# Fitting a minibinder to an XRE family regulator

A tyrosine stands among the hydrophobic side chains of this largely helical site, offering both an aromatic ring and a hydroxyl group. It belongs to the target, an XRE family transcriptional regulator from Lachnospiraceae.

Target sequence: MKNRILKIRKDNKLTQDAFAERLNLSKNFVWMLEKGERIASDRTIADICREFSVNERWIRTGEGEMYKEIEDEVAEVVSELLEESNPFYDLIIGIMETYQGLDSKSQELLKNSAQRLLDNLKKRD

Starting binder, with 64 residues and three helices: PPPPAFSTARIARVVERQGRRLRRRSPRLARRGDHLDQFAAIVRDLPPFDSPALFVRFVAEMAQ

In silico complex, binder last:
């Protein structure tokens, strides 16, 4: 299990601190899980699987596919929009290239502006 | 209650899956995978979208 938890973190390109933050865990607890000093509870396993779309059987036993298949209507729409030939994909990449070039303060302002933008779009309906 | 909303967690997971697919396909696409991971992080912090159309409008307005 410890090696599969490490694989999830590395495959997602996260530091221990960022991984812990996503799971609402301490960095020390993530370190202990990866070293095998602590065994993940059923709740912690469920949280990891939900957050990273990991199959619970795979994280527990190593059997089967690592990642869950996302087969609902949301997944179909978003997957089509993210095809490399889709102009929508180019919009996302362009936004994120700009975002990457900003300092931390400007990045935070952009995130706050994104939340306000969504709220305003909802009000128009 | 009706079926699940167009949830930001599901959107983020699909975006992260695409980023992993790009990185697996080529080291040259790793930067694009990183960009998608950052986009997913932003989306996770947003309130739920009410529809796919709202999501598309949101991205288009951000690109403005």
């Amino acid at each position: 299990m410890k090696n599969r938890i490490l694989k999830i973190r590395k495959d997602n390109k996260l530091t221990q601190d960022a991984f812990a933050e996503r799971l609402n865990l301490s960095k020390n607890f993530v370190w202990m899980l990866e070293k095998g000093e602590r065994i993940a509870s059923d709740r912690t396993i469920a949280d990891i699987c939900r957050e990273f779309s990991v199959n619970e059987r795979w994280i527990r036993t190593g059997e089967g596919e690592m990642y869950k298949e996302i087969e609902d209507e949301v997944a179909e729409v978003v997957s089509e929009l993210l095809e490399e030939s889709n102009p929508f994909y180019d919009l996302i990449i362009g936004i994120m290239e700009t975002y990457q070039g900003l300092d931390s303060k400007s990045q935070e302002l952009l995130k706050n502006s994104a939340q306000r933008l969504l709220d305003n779009l909802k009000k128009r309906d | 209650p009706p079926p699940p909303a167009f949830s930001t967690a599901r959107i983020a997971r699909v975006v992260e899956r695409q980023g992993r697919r790009l990185r697996r396909r080529s080291p040259r696409l790793a930067r694009r995978g990183d960009h998608l991971d950052q986009f997913a992080a932003i989306v996770r912090d947003l309130p739920p979208f009410d529809s796919p159309a709202l999501f598309v409008r949101f991205v288009a307005e951000m690109a403005q």

All structures and outcomes here are computed predictions, plausible but untested by experiment.

Each mutant is built from and compared with the working design, the best one so far. Residues belong to the binder unless marked as the target's.

## The binder's helices and connecting loops

Q: What do L29V, R44E and F49L do together?

A: Computed binding drops sharply, and the mutant cannot be placed reliably on the target. Originally, L29 in helix 2 grazes target E84, R44 lies near the like-charged target R22, and loop residue F49 rests on target L118. Reversing the charge looks helpful, but any benefit may be outweighed by losing the ring.

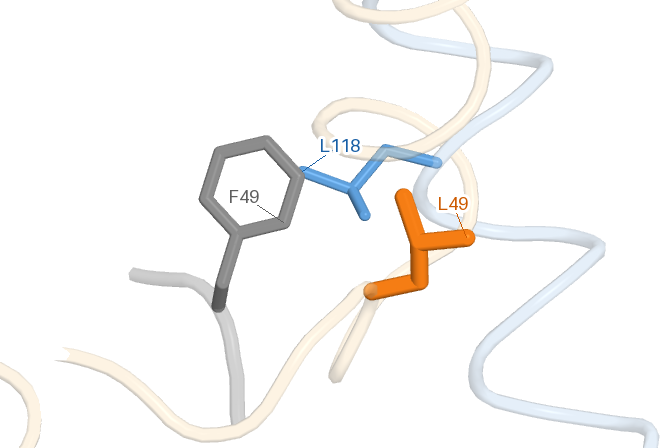
F49L beside target L118, with the old side chain gray, the new one orange and the target blue. Here and below, any dashes link polar atoms that lie close in one sampled model; the description keeps to bonds found in a majority of the models.

Q: How about R20Q, F55Q and E61K?

A: Computed binding falls steeply, leaving no dependable pose. R20 in helix 1 ordinarily meets target Y67. In helix 3, F55 covers target L81 and F88, while E61 lies against target L117 and L121. Putting polar glutamine on a hydrophobic patch is one likely cost.

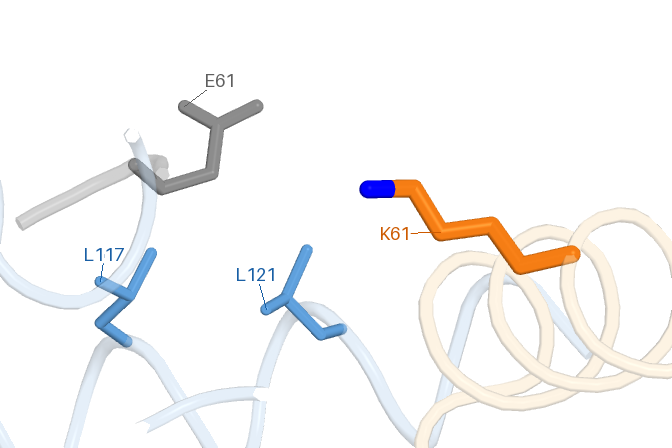
E61K with target L117 and L121.

Q: What follows from R13S and V14F in helix 1?

A: Computed binding goes far down, and placement becomes uncertain. R13 only skims the target, but V14 nestles against target I70, A75 and V78, where phenylalanine may be too bulky.

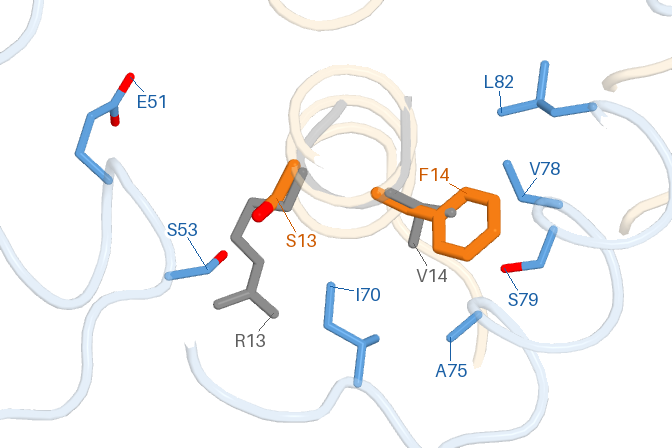
V14F and R13S with target E51, I70, A75 and V78.

Q: How do P1M, H35Q and L54E fare?

A: They greatly lower computed binding, and no convincing complex emerges. Terminal P1 has no lasting contact, H35 in helix 2 meets target M96 and E97, and L54 in helix 3 touches target L118, L121 and K122. A charge beside those leucines may be costly.

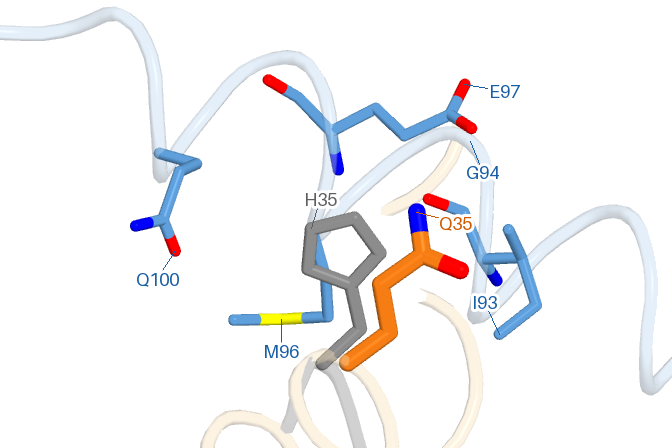
H35Q with target M96 and E97.

Q: What happens with L46F and R57N?

A: Computed binding plunges, with no clear placement. Loop residue L46 normally fits against target A114 and Q115, and R57 in helix 3 pairs with target D125. Crowding and the lost charge could both contribute.

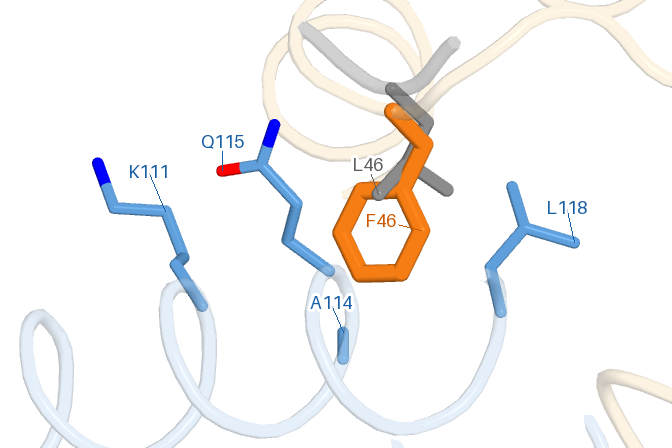
L46F with target A114 and Q115.

Q: And R13I, R25V and D34H?

A: The loss in computed binding is large, and the pose is unresolved. R13 and helix 2's D34 make only glancing contacts. R25 in helix 1 forms a salt bridge with target E84, which valine cannot reproduce.

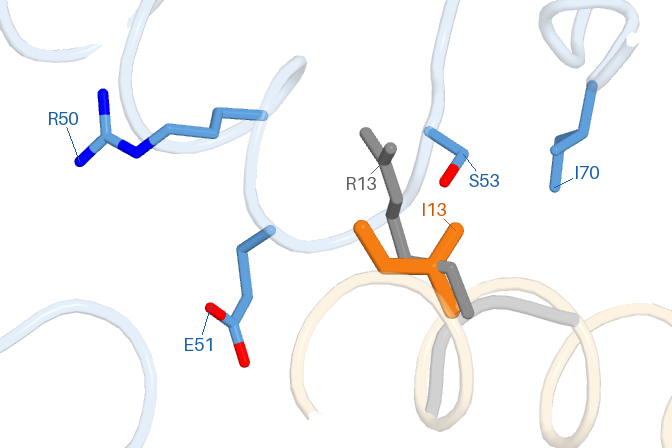
R13I with target E51, S53 and I70.

Q: What is the effect of R44Y and P47V?

A: Computed binding sinks heavily, without a trustworthy pose. Tyrosine removes the positive charge near target R22, while valine replaces a proline resting on target L118. That proline's rigidity may help shape the loop.

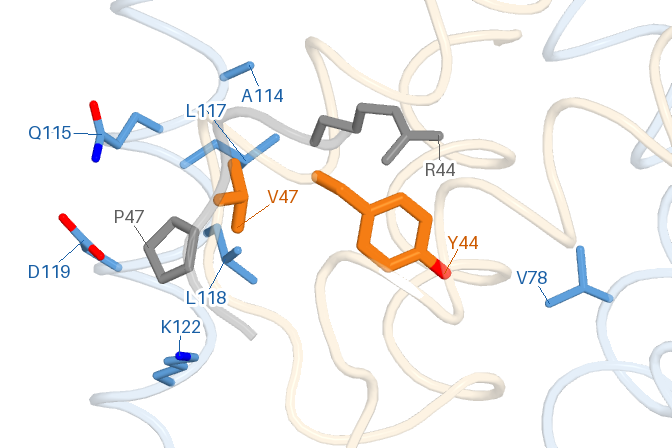
P47V and R44Y with target Q115 and L118.

Q: What about the loop substitutions P3R and D50S?

A: Computed binding declines steeply, and no pose is credible. P3 has no persistent partner and D50 merely brushes target K122, so the contacts do not explain this result.

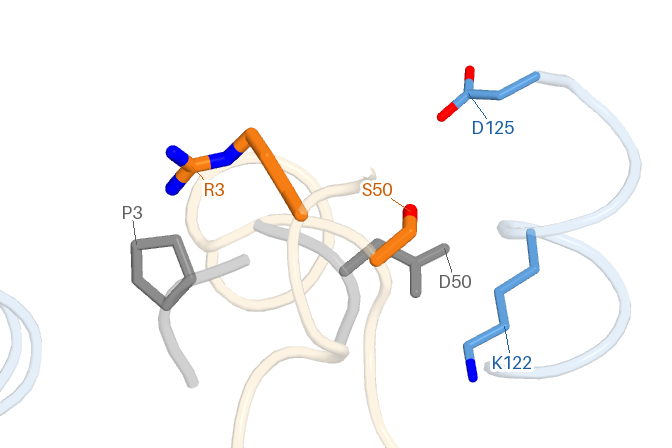
P3R and D50S with target K122 and D125.

Q: How does helix 2 take R32M, Q38K and D45S?

A: Computed binding is much lower, with placement in doubt. R32 leans on target I93 and hydrogen-bonds to target Y89, whereas Q38 and D45 touch the target lightly. Losing that hydrogen bond is unlikely to be the whole story, since all three substitutions also alter charge.

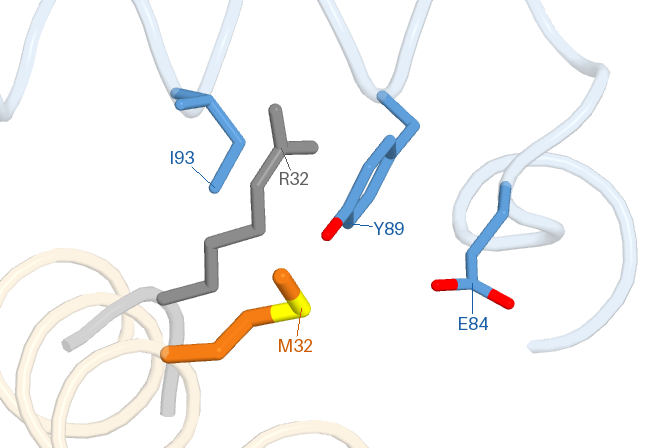
R32M with target Y89 and I93.

## The target's valine patch and last helix

Q: What comes of F6M and D34Y?

A: A large fall in computed binding follows, with no reliable complex. F6, in the opening loop, lies across target V74, V77 and V78, while D34 scarcely reaches target K13. Flexible methionine may cover the valines less well than a ring.

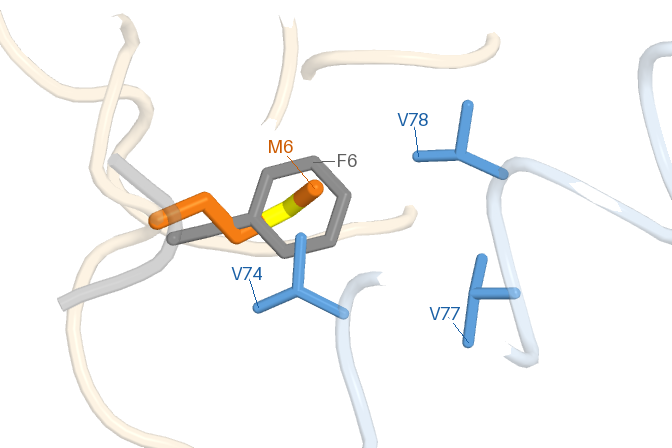
F6M with target V74, V77 and V78.

Q: What comes of P1N and F6W?

A: Computed binding goes up, and this mutant replaces the start as the working design. N1, like P1, has no steady partner. W6 meets the same target valines, perhaps covering them more fully. The gain comes despite P52 leaving target V77 and R57 losing its salt bridge to target D125.

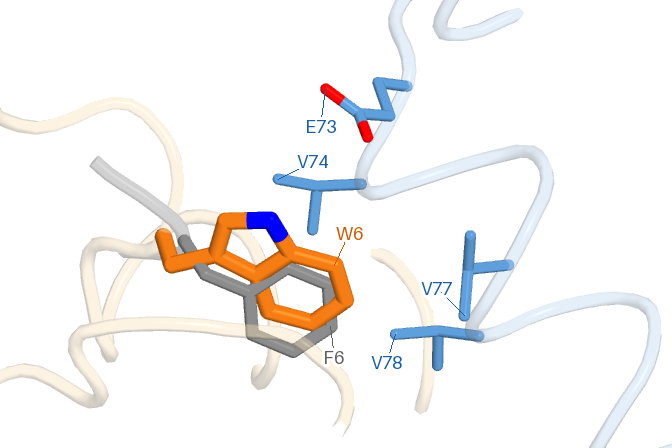
F6W with target E73, V74, V77 and V78.

Q: Where do A9V, R32K and L54Q lead?

A: Computed binding rises, so all three carry forward. Position 9 in helix 1 still lacks a steady contact, and K32 keeps arginine's contact with target I93. Q54 gives up packing on target L121 and K122 but retains target L118 and hydrogen-bonds to target D125, an acid that might have repelled the earlier glutamate. Elsewhere, D50 gains a salt bridge to target K122, and L36 and F58 gain contacts with target Y89 and L121, respectively.

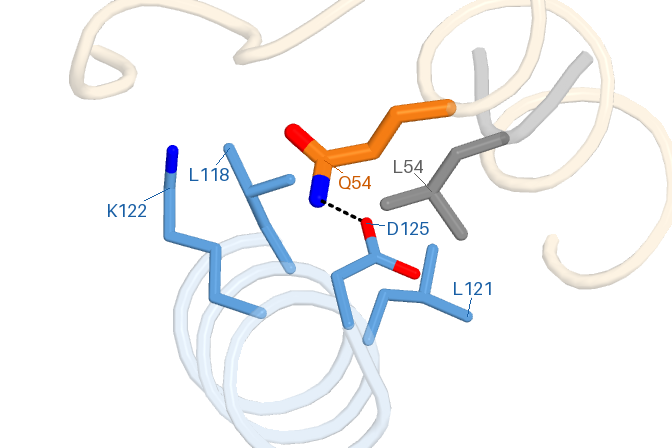
L54Q with target L118 and D125.

## The central hydrophobic face

Q: What results from I11T, F39Y and D45I?

A: Computed binding tumbles, leaving the pose undefined. I11 in helix 1 and D45 in helix 2 make marginal contacts, but F39 in helix 2 presses against target I92 and M96. That nonpolar surface may accommodate a hydroxyl poorly.

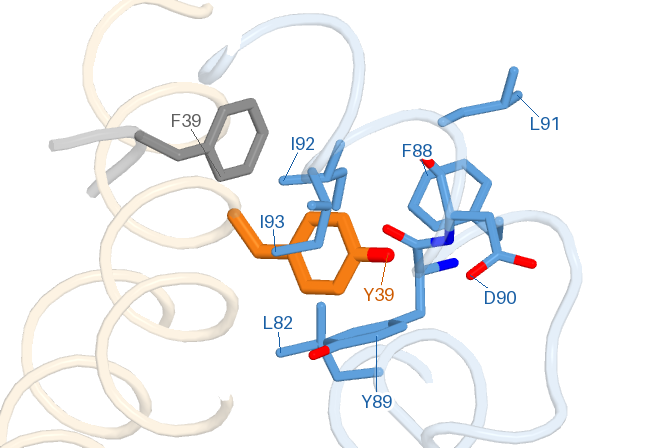
F39Y with target F88, Y89 and I92.

Q: How do R25Q, F58I and M62Q compare?

A: They send computed binding far down, with no secure placement. R25 normally pairs with target E84. In helix 3, F58 spans target A114, L117, L118 and L121, and M62 meets target I95. Smaller or more polar replacements probably weaken this packing.

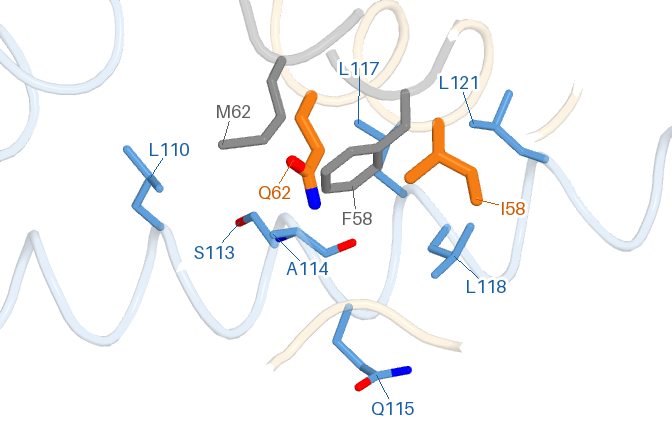
F58I and M62Q with target A114, L117, L118 and L121.

Q: And K32W with L46S?

A: Computed binding drops a long way, and the model settles on no firm pose. Tryptophan may crowd the spot where K32 meets target I93. Serine may be too small and polar to replace L46 against target A114, Q115 and L118.

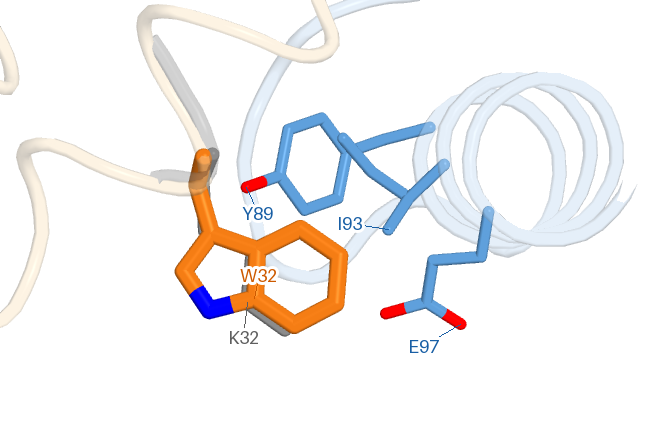
K32W with target Y89, I93 and E97.

## Helix 1 and the target's acidic residues

Q: What do Q18M, P48V and F55V bring?

A: Computed binding decreases greatly, with no dependable arrangement. Q18 in helix 1 hydrogen-bonds to the backbone of target L82, which methionine's side chain cannot do. Valine may also disturb the loop where P48's backbone bonds to target K122, and underfill F55's place against target L81 and F88.

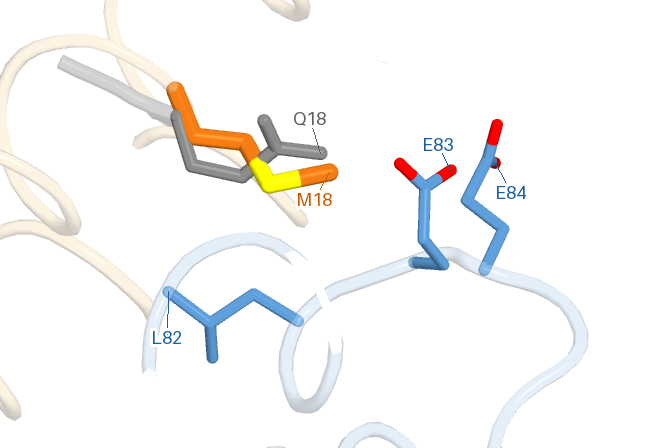
Q18M with target L82 and E84.

Q: What about P3L, R10D and H35L?

A: Computed binding increases, making this the working design. Position 3 remains without a steady partner. D10 trades arginine's salt bridge with target D72 for packing against target I70. L35 keeps histidine's contacts with target I93, M96 and E97 and adds target Q100, plausibly suiting this partly nonpolar surface. W6, V9 and V14 gain target E73, F52 and I70, respectively, while R17 loses its salt bridge to target E69.

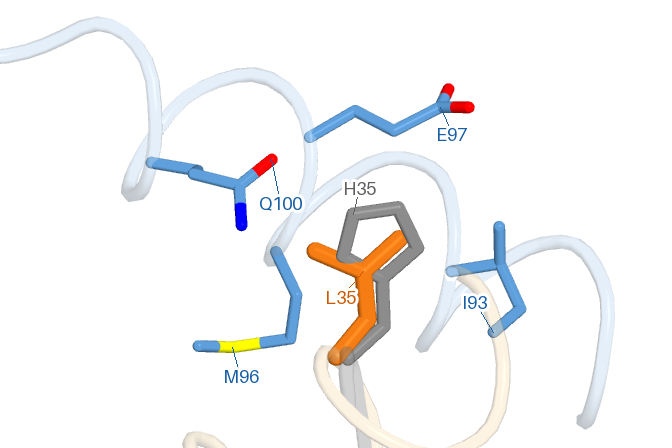
H35L with target I93, M96, E97 and Q100.

Q: How do D10R, V14A and Q18K fare?

A: Computed binding holds about level, and the working design stays. R10 leaves target I70 and regains target D72 and V74, while A14 keeps only target V78. K18 still touches target L82 but exchanges the hydrogen bond for a salt bridge to target E84. R20 and R24 also pair with target E65, so new salt bridges may offset lost packing.

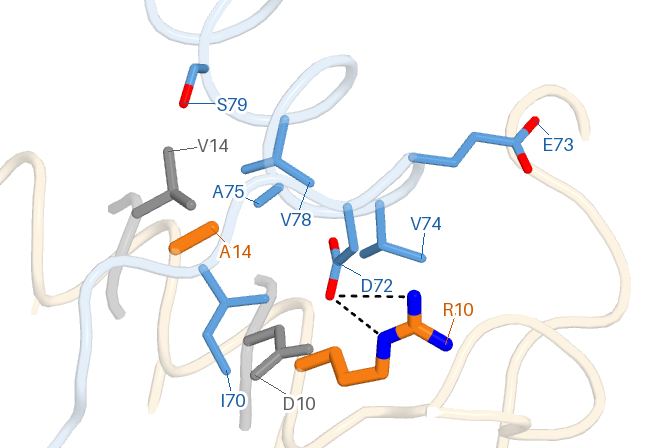
V14A and D10R with target I70, D72, V74 and V78.

Q: What happens with R17K, Q18A and R44L?

A: Computed binding goes down sharply, and the binder shifts. K17 pairs with target D72, where R17 only grazed target I70. However, A18 loses the hydrogen bond to target L82, and L44 loses those R44 now makes to target N12 and R22. W6 and V9 also shed contacts, suggesting that these polar links help position the binder.

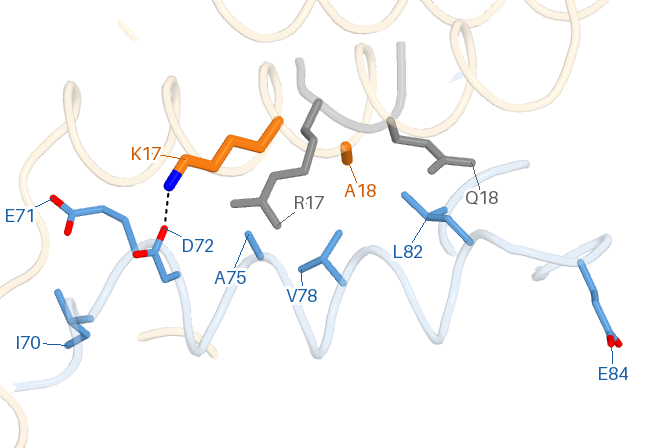
Q18A and R17K with target D72, V78 and L82.

## The whole interface

The best design carries P1N, P3L, F6W, A9V, R10D, R32K, H35L and L54Q, and its computed binding is far above the start's. The substitutions arrive in groups, so none earns sole credit.

Final sequence: NPLPAWSTVDIARVVERQGRRLRRRSPRLARKGDLLDQFAAIVRDLPPFDSPAQFVRFVAEMAQ

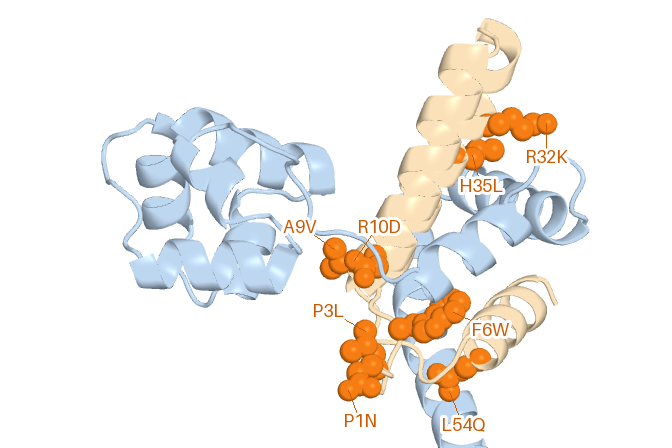
The final complex, with the target pale blue, the binder pale orange and side chains that differ from the start as orange spheres.

The predictions favor broad hydrophobic coverage. Aromatic side chains carry much of it: W6 on the target's valines, F39 on target I92 and M96, F55 on target L81 and F88, and F49 and F58 around target L118. Between them, the model prefers a small residue at 14, leucines at 35 and 46, and loop prolines at 47 and 48.

Favored polar residues include glutamine or lysine at 18 near target L82, a basic residue at 32, arginine at 44 near target N12, and glutamine at 54 near target D125.

Although grouped substitutions leave individual blame uncertain, the predictions argue against shrinking the aromatic residues or making them polar, adding rings at 14, 32 or 46, and stripping hydrogen-bonding groups from 18 and 44.